# Mutating an antibody Fv against LYR motif-containing protein 2

The target was LYR motif-containing protein 2 from Mesangiospermae.

Target sequence (residues unprefixed below): MVNALDLQSFILRARVLKLYRQALKIAHRAPPQARGELKQSIRQEMEKNSECKDKQKIRYLISEGLERIKQLDEMLDMQGH

Starting Fv (heavy chain H: and light chain L:, each numbered sequentially): VH: QVQLVQSGAEVKKPGSSVKVSCKASGGTLKYYLLSWVRQAPGQGLEWMGWIAPFLGKTNYAQKFQGRVIITADESSNTAYMELNSLKSEDTAVYYCAKAPGFSLGLFSPRPDEDGSIWGQGTMVTVSS VL: DIVLTQTPLSLPVSLGDQASISCRSSQSLLGSNGYNSLHWYLQKPGQSPKLLIYKGSIRSSGVPDRFSGSGSGTDFTLKISRVEAEDLGVYFCSQHKHVSSITFGAGTKLELK

Predicted structure:
């Protein structure tokens, strides 16, 4: 039986994976010369935080990541690319 | 710690152009969203545009479209703002600033770094 | 563009007073992350702006706790609980809800009576 703490860890993990997939999808729209480096930066950031166990810090990092993804998406959608 | 150091004051005649430099240290300018903001004497702040060198993207405020060119040179870690067809109303202090809201770090919040790195300003005076 | 309206434009005070500065936005600045994309700066004469408060309410590093930011959505307030001489200057709010346009309030001059 999954306790409340284990369920919260599962939900946070799922949100991190979703965030990572969204970021990589958006990064694929980058110009070809930047695409690889941008994707690598996203992977490095994910690896850097993979050992974090502080749930409040993880929630804060997820909310910051959502804002960063929105900004990146906006920049890549703009005319004057 | 990131710092932005700008070129010195300039006096220009109407109809000429100015190119202000902004050199970064303690960080890699290629990865910034770098804004140019100006302030006429006794007036408020006016955003001119930004450059994201990593993405090869620029964005200009509509007021300056066609007169401003923002560029970056990765090898010298320096950004430039060129304003053409100068008029007396272009007399202002010009700032470069690492703009809030862009970072490649999805999980690395940096509260002070997100919106607080400004150059010292460059006074540009346009007079006949 | 998102318009920021600051009031008052001039705020005369005595040292030790509480000061309150308003910034109102033409559109909500509340993001999906629960933070507001609004910043407060202080510009002293001859200096570039310095960040005081970001995301509506978070003090920048080294900013005294007599400074506080509050509000959400469209209405924001900067308060100084006890004004000191070093607090004099012009206060600006700024917004970055979208990277397509960054705007500033007109400024509030905090000055001695």
């Amino acid at each position: 039986m999954v306790n409340a703490l284990d369920l919260q860890s599962f939900i946070l993990r799922a949100r991190v994976l979703k965030l990572y997939r969204q970021a990589l999808k958006i990064a694929h729209r980058a110009p070809p010369q930047a695409r690889g480096e941008l994707k690598q930066s996203i992977r490095q950031e994910m690896e850097k935080n993979s050992e974090c166990k502080d749930k409040q810090k993880i929630r804060y990092l997820i909310s910051e990541g959502l804002e960063r993804i929105k900004q990146l998406d906006e920049m890549l959608d703009m005319q004057g690319h | 710690q990131v710092q932005l150091v700008q070129s010195g004051a300039e006096v220009k005649k109407p109809g000429s152009s100015v190119k202000v430099s902004c050199k970064a240290s303690g960080g890699t300018l290629k990865y910034y969203l770098l804004s140019w903001v100006r302030q006429a004497p006794g007036q408020g702040l006016e955003w001119m545009g930004w450059i994201a060198p990593f993405l090869g993207k620029t964005n200009y405020a509509q007021k300056f479209q066609g007169r401003v060119i923002i560029t970056a040179d990765e090898s010298s870690n320096t950004a430039y703002m060129e304003l053409n067809s100068l008029k007396s109303e272009d007399t202002a202090v010009y700032y470069c600033a690492k703009a809030p809201g862009f970072s490649l770090g999805l999980f690395s919040p940096r509260p002070d770094e997100d919106g607080s790195i400004w150059g010292q300003g460059t006074m540009v005076t346009v007079s006949s | 563009d998102i318009v920021l309206t600051q009031t008052p434009l001039s705020l005369p005070v005595s040292l030790g007073d509480q000061a309150s500065i308003s910034c109102r936005s033409s559109q909500s600045l509340l993001g999906s992350n629960g933070y507001n994309s609004l910043h407060w700066y202080l510009q002293k004469p001859g200096q570039s702006p310095k960040l005081l408060i970001y995301k509506g309410s978070i003090r920048s590093s080294g900013v005294p706790d007599r400074f506080s930011g509050s509000g959400s959505g469209t209405d924001f307030t900067l308060k100084i609980s006890r004004v000191e001489a070093e607090d004099l200057g012009v206060y600006f709010c700024s917004q970055h809800k979208h990277v397509s346009s960054i705007t500033f309030g007109a400024g509030t001059k905090l000055e001695l009576k």

All structures and binding changes were computational predictions, and none was checked by measurement.

## Step 1: H:p.Phe54Trp/H:p.Leu55Met/H:p.Leu106Ile

In CDR-H2, H:Phe54 lay against Ala34, Glu37 and Leu38, and H:Leu55 against Leu72, Met75 and Leu76. H:Leu106 in CDR-H3 contacted Arg68. Under these mutations, predicted affinity went down, so the starting design stayed. The variant could not be placed reliably, leaving no contacts to explain the loss.

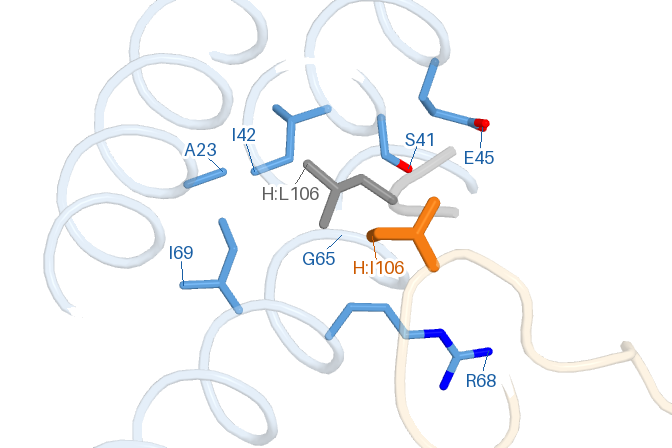
H:p.Leu106Ile overlaid on the earlier pose near Ile42, Arg68 and Ile69, with the old side chain gray, the new one orange and target residues blue. In every panel, a dashed line is a polar contact in that particular model; only those that persist from model to model count as bonds in the text.

## Step 2: H:p.Phe102Thr/H:p.Phe107Ile/H:p.Ser108Arg

Within CDR-H3, H:Phe102 contacted Met75, H:Phe107 contacted Glu45 and Leu61, and both H:Phe107 and H:Ser108 hydrogen-bonded to Glu45. The computed binding verdict was neutral, and nothing was kept. H:Ile107 reached Tyr20, while the other two only grazed the target, suggesting that this loop's original contacts were replaceable.

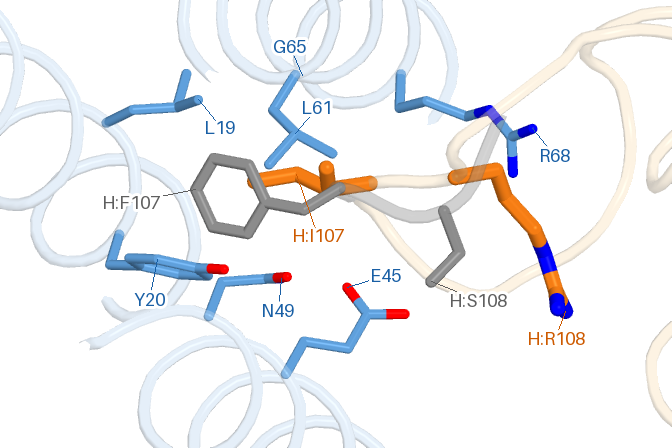
H:p.Phe107Ile/H:p.Ser108Arg with Tyr20, Glu45, Leu61 and Arg68.

## Step 3: H:p.Thr58Arg/H:p.Gly105Leu/L:p.Asn33Met

H:Thr58 brushed Gly80, H:Gly105 brushed Glu45 and Arg68, and L:Asn33 in CDR-L1 rested on Ser63. The predicted outcome was no real change in binding, so the set was dropped. H:Arg58 hydrogen-bonded to His81, and L:Met33 spread across Arg15, Arg59, Ile62 and Ser63. Losing the H:Phe102 contact with Met75 and the H:Phe107 bond to Glu45 may have offset those additions.

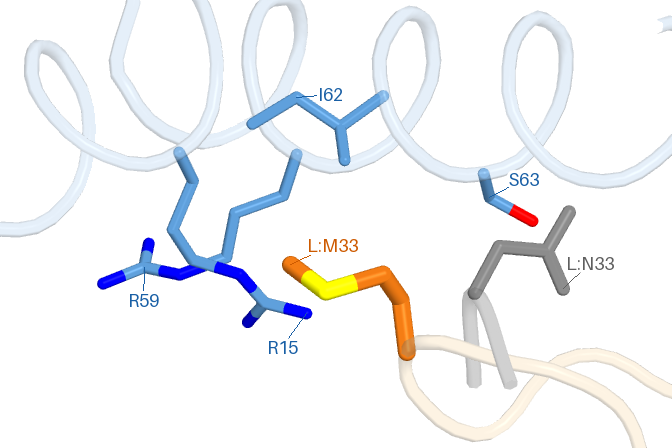
L:p.Asn33Met with Arg15, Arg59, Ile62 and Ser63, the old binder overlaid on the new pose.

## Step 4: H:p.Glu113Asp

H:Glu113 in CDR-H3 had no lasting target contact. Modeling suggested that the binder retained its affinity, and the mutation was not kept. The shorter acid made no steady contact either.

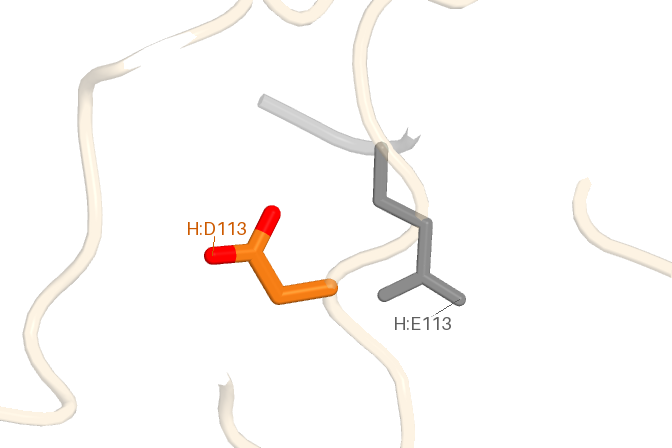
H:p.Glu113Asp, the old binder overlaid on the new pose, with no target residue close enough to draw.

## Step 5: H:p.Gly105Ser/H:p.Leu106Ile/L:p.Gly31Leu

H:Gly105 skimmed Glu45 and Arg68, H:Leu106 leaned on Arg68, and L:Gly31 had no steady partner. These mutations probably improved binding, according to the model, and gave the best design so far.

H:Ile106 settled against Ile42 and Ile69, its backbone bonding to Glu45, while the H:Ser105 backbone bonded to Arg68. L:Leu31 met Glu67, and neighboring L:Ser32 gained hydrogen bonds to it, though L:Lys97 lost its bond to Lys70. Burying a branched hydrocarbon between two helical isoleucines plausibly helped, but no mutation was tested alone, and H:Ile106 had also been part of the step 1 loss.

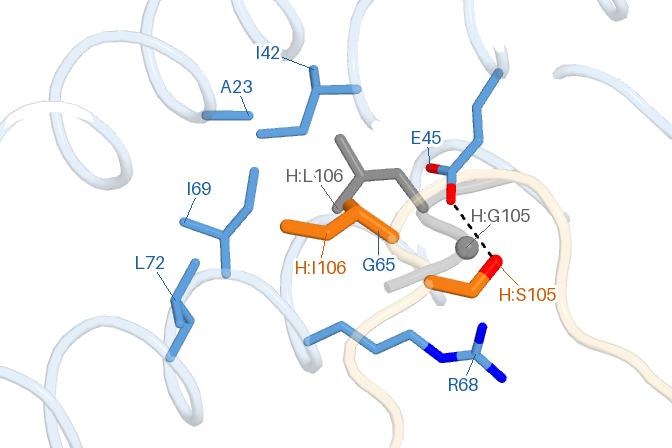
H:p.Gly105Ser/H:p.Leu106Ile with Ile42, Glu45, Arg68 and Ile69.

## Step 6: H:p.Ile106Tyr/H:p.Ser108Ala/L:p.Lys55Arg

H:Ile106 held Ile42, Ile69 and Glu45, H:Ser108 now only brushed Glu45 and Arg68, and L:Lys55 in CDR-L2 formed a salt bridge with Glu64. Predicted affinity held steady, and the set was left behind. H:Tyr106 contacted Ala23 and Ile42, L:Arg55 preserved the bridge, and the backbone bond to Arg68 passed from H:Ser105 to H:Ala108. These looked like roughly even trades.

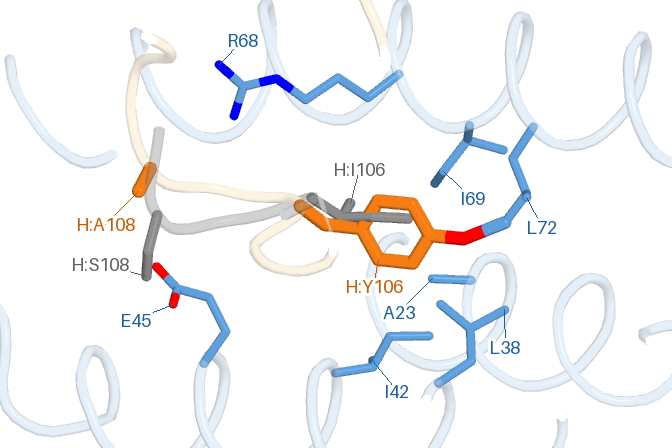
H:p.Ile106Tyr/H:p.Ser108Ala with Ala23, Ile42, Glu45 and Arg68.

## Step 7: H:p.Lys57Phe

H:Lys57 in CDR-H2 lay along Leu76 and hydrogen-bonded to the backbone of Leu76 and Met78. The modeled verdict on binding was neutral, so lysine stayed. The ring touched Pro31, Met75, Leu76, Gln79 and His81, but H:Leu55 lost Leu76. Broader packing apparently just made up for the contacts it replaced.

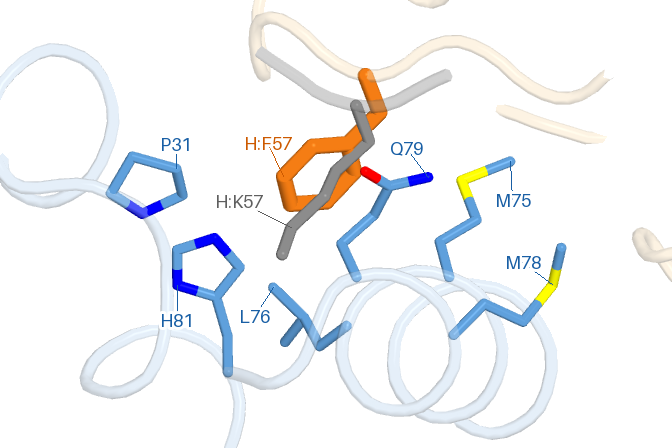
H:p.Lys57Phe with Pro31, Met75, Leu76, Gln79 and His81.

## Step 8: H:p.Ala52Val

H:Ala52 in CDR-H2 made no consistent target contact. The computed outcome was a gain in binding, making this the best design so far. Valine's two extra methyl groups reached Met75, likely filling a nonpolar gap. The gain came even though H:Leu55 lost Leu72 and L:His98 lost its hydrogen bond to Glu74.

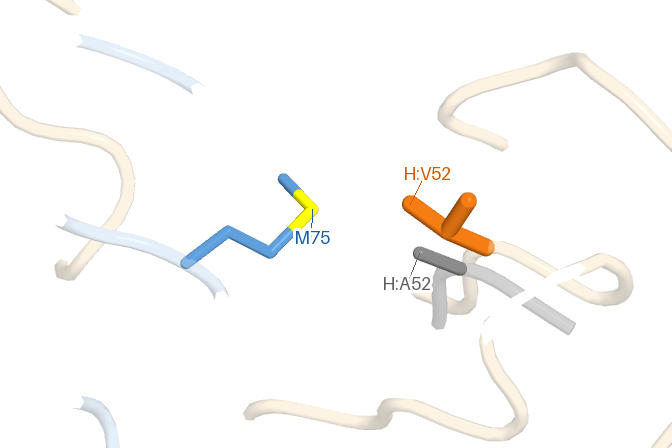
H:p.Ala52Val with Met75.

## Step 9: H:p.Ser103Asp/H:p.Phe107Leu/L:p.Tyr35Arg

H:Ser103 rested on Arg68, and L:Tyr35 grazed Glu64. By now H:Phe107 sat among Leu19, Tyr20, Ala23 and Ile42, with backbone bonds to Glu45 and Asn49. Modeling suggested that the binder lost a great deal of affinity, and the set was discarded.

H:Leu107 merely brushed Arg68, and neither new charge formed a salt bridge. H:Trp50 and H:Phe102 also left Met75. Emptying the ring's hydrophobic site was a plausible cause, though not isolated. Isoleucine had been tolerated in step 2, before the ring occupied that site.

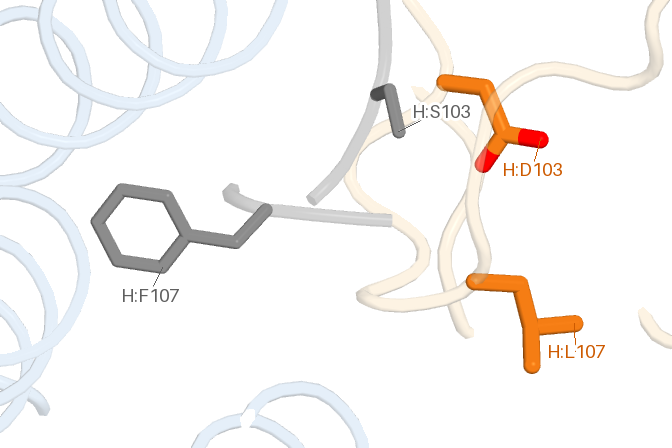
H:p.Ser103Asp/H:p.Phe107Leu, the old binder overlaid on the new pose, with no target residue close enough to draw.

## Step 10: H:p.Leu55Tyr/H:p.Thr58Ser/H:p.Ile106Leu

H:Leu55 contacted Met75, H:Thr58 skimmed Gly80, and H:Ile106 touched Ile42, Arg68 and Ile69 while bonding to Glu45. The prediction was that these mutations greatly impaired binding, so none was kept.

H:Tyr55 reached Leu38, Met75 and Leu76, but H:Trp50 lost Met75. H:Leu106 traded Ile69 for Leu72 and lacked the Glu45 bond, while H:Phe107 lost Ile42 and Asn49. Either the bulkier ring or the altered branching may have unseated CDR-H3.

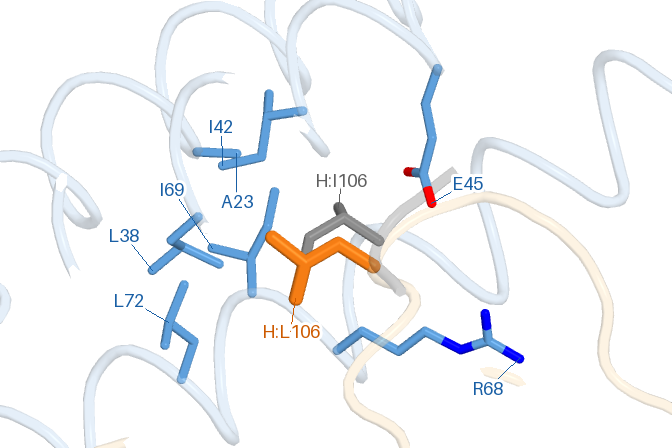
H:p.Ile106Leu with Ile42, Glu45, Arg68, Ile69 and Leu72.

## Step 11: H:p.Lys30Ser/H:p.Ser105Tyr/L:p.Val99Pro

H:Lys30 in CDR-H1 formed a salt bridge with Glu37, the H:Ser105 backbone bonded to Arg68, and L:Val99 in CDR-L3 lay against Glu74 and Met75. Under this set, predicted affinity fell, and it was dropped. H:Tyr105 kept the backbone bond, but H:Ser30 lost the bridge, L:Pro99 exchanged Met75 for Met78, and H:Phe107 left Ile42. Any of these losses could have contributed.

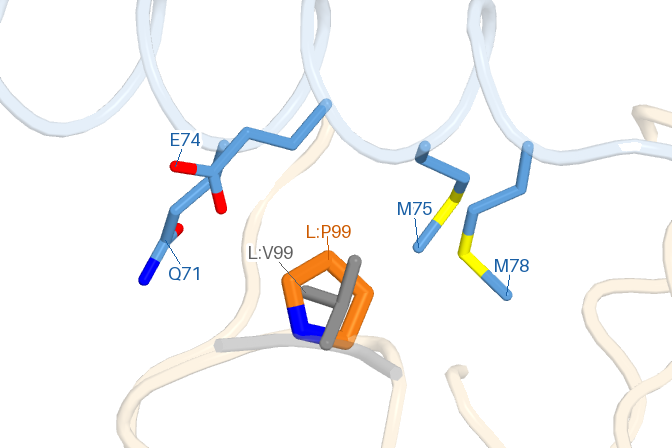
L:p.Val99Pro with Glu74, Met75 and Met78.

## Step 12: L:p.Leu31Gly

This reverted L:Leu31, which rested on Glu67. The computed verdict was neutral, and leucine stayed. Glycine hardly reached Glu67 and the L:Lys55 bridge to Glu64 disappeared, while CDR-H2 gained hydrogen bonds near the target's C-terminus. The leucine seemed dispensable, pointing to the heavy-chain pair as the likelier source of the step 5 gain.

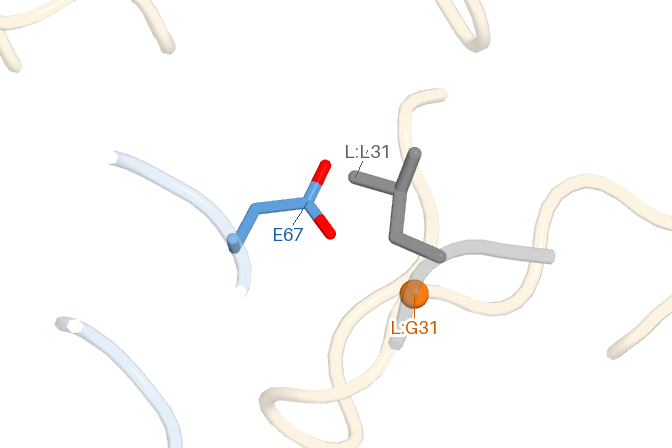
L:p.Leu31Gly with Glu67.

## Step 13: H:p.Tyr31His/H:p.Glu113Asp/H:p.Gly115Val

H:Tyr31 in CDR-H1 hydrogen-bonded to Glu37, while H:Glu113 and H:Gly115 had no steady partners. The predicted outcome was a gain in binding, and this became the best design so far.

H:Asp113 formed a salt bridge with Arg68, and L:His98 regained Glu74. H:His31 only grazed Glu37, and H:Val115 made no lasting contact. Aspartate alone had changed nothing in step 4, so its bridge may have depended on the intervening mutations or on H:Val115 shaping the loop.

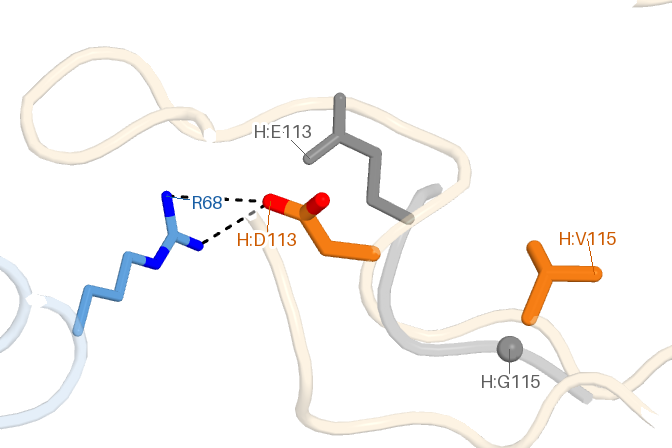
H:p.Glu113Asp/H:p.Gly115Val with Arg68.

## Step 14: H:p.Leu55Glu/L:p.Leu31His/L:p.Asn33Lys

H:Leu55 contacted Met75, L:Leu31 contacted Glu67, and L:Asn33 touched Ser63 and hydrogen-bonded to Glu64. Modeling suggested a large loss of affinity, and the set was rejected. No dependable pose emerged. A carboxylate beside nonpolar Met75 could have been costly, but there were no contacts to support that guess.

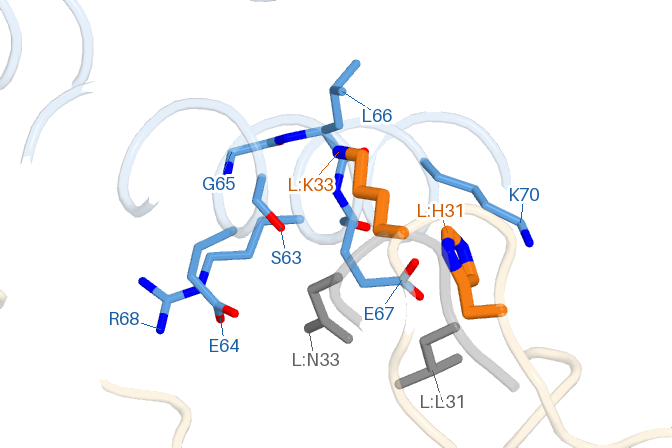
L:p.Leu31His/L:p.Asn33Lys overlaid on the earlier pose near Ser63, Glu64 and Glu67.

## Step 15: H:p.Val52Ile/H:p.Ser105Glu/H:p.Ser108Ala

H:Val52 now touched Met75 only lightly, H:Ser105 hydrogen-bonded to Glu45 and Arg68, and H:Ser108 rested on Glu45. These mutations probably impaired binding, by the model's estimate, and were not kept. H:Ile52 contacted Met75, and the backbones of H:Glu105 and H:Ala108 bonded to Arg68, but both lost Glu45. Replacing a hydroxyl with an acid beside that glutamate may have turned a hydrogen bond into repulsion.

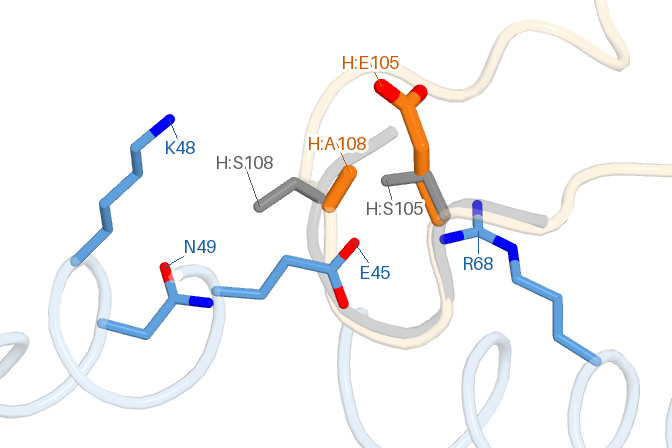
H:p.Ser105Glu/H:p.Ser108Ala with Glu45, Lys48, Asn49 and Arg68.

## Step 16: L:p.Ser32Thr

L:Ser32 hydrogen-bonded to Glu67 through both backbone and side chain. Predicted affinity held steady, so serine stayed. Threonine made the same bonds, and its extra methyl apparently added nothing.

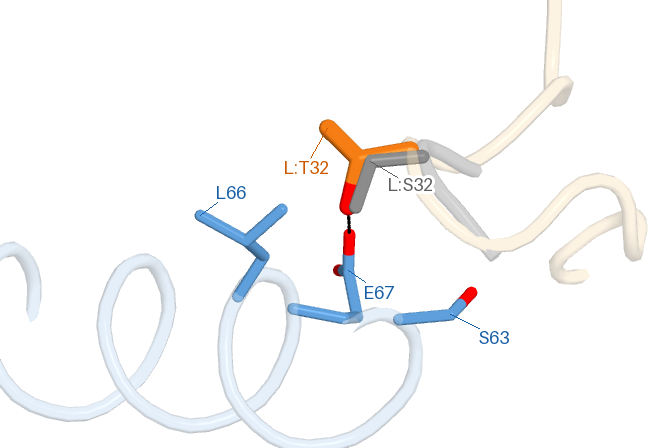
L:p.Ser32Thr with Ser63, Leu66 and Glu67.

## The final design and what the target favored

The best design overall came from step 13 and carried H:p.Tyr31His/H:p.Ala52Val/H:p.Gly105Ser/H:p.Leu106Ile/H:p.Glu113Asp/H:p.Gly115Val/L:p.Gly31Leu. It was predicted to bind far better than the start, with moderate confidence in the modeled interface.

Final sequence: VH: QVQLVQSGAEVKKPGSSVKVSCKASGGTLKHYLLSWVRQAPGQGLEWMGWIVPFLGKTNYAQKFQGRVIITADESSNTAYMELNSLKSEDTAVYYCAKAPGFSLSIFSPRPDDDVSIWGQGTMVTVSS VL: DIVLTQTPLSLPVSLGDQASISCRSSQSLLLSNGYNSLHWYLQKPGQSPKLLIYKGSIRSSGVPDRFSGSGSGTDFTLKISRVEAEDLGVYFCSQHKHVSSITFGAGTKLELK

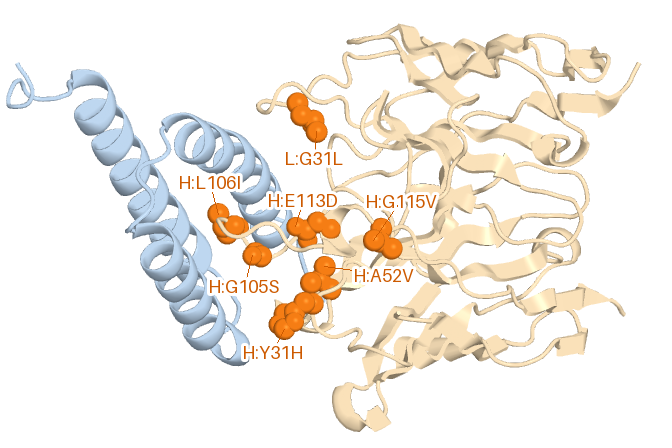
The final complex, with the target pale blue, the binder pale orange and side chains differing from the start as orange spheres.

The predictions favored hydrophobic side chains at two sites. At one, H:Phe107 met Leu19, Tyr20, Ala23, Ile42 and Met46, while H:Ile106 met Ile42 and Ile69. At the other, H:Trp50, H:Leu55, H:Phe102 and L:Val99 surrounded Met75, where valine at H:52 was the only mutation predicted to help by itself.

Around these sites, the models favored matched polar partners: a small hydroxyl at H:105 for Glu45, aspartate at H:113 for Arg68, lysine at H:30 for Glu37, and serine or threonine at L:32 for Glu67.

They argued against shrinking H:Phe107 once seated, restoring leucine at H:106, replacing H:Leu55, removing the H:Lys30 charge or putting an acid beside Glu45, although each warning came from combined mutations. Extra contacts near the target's C-terminus brought no predicted gain.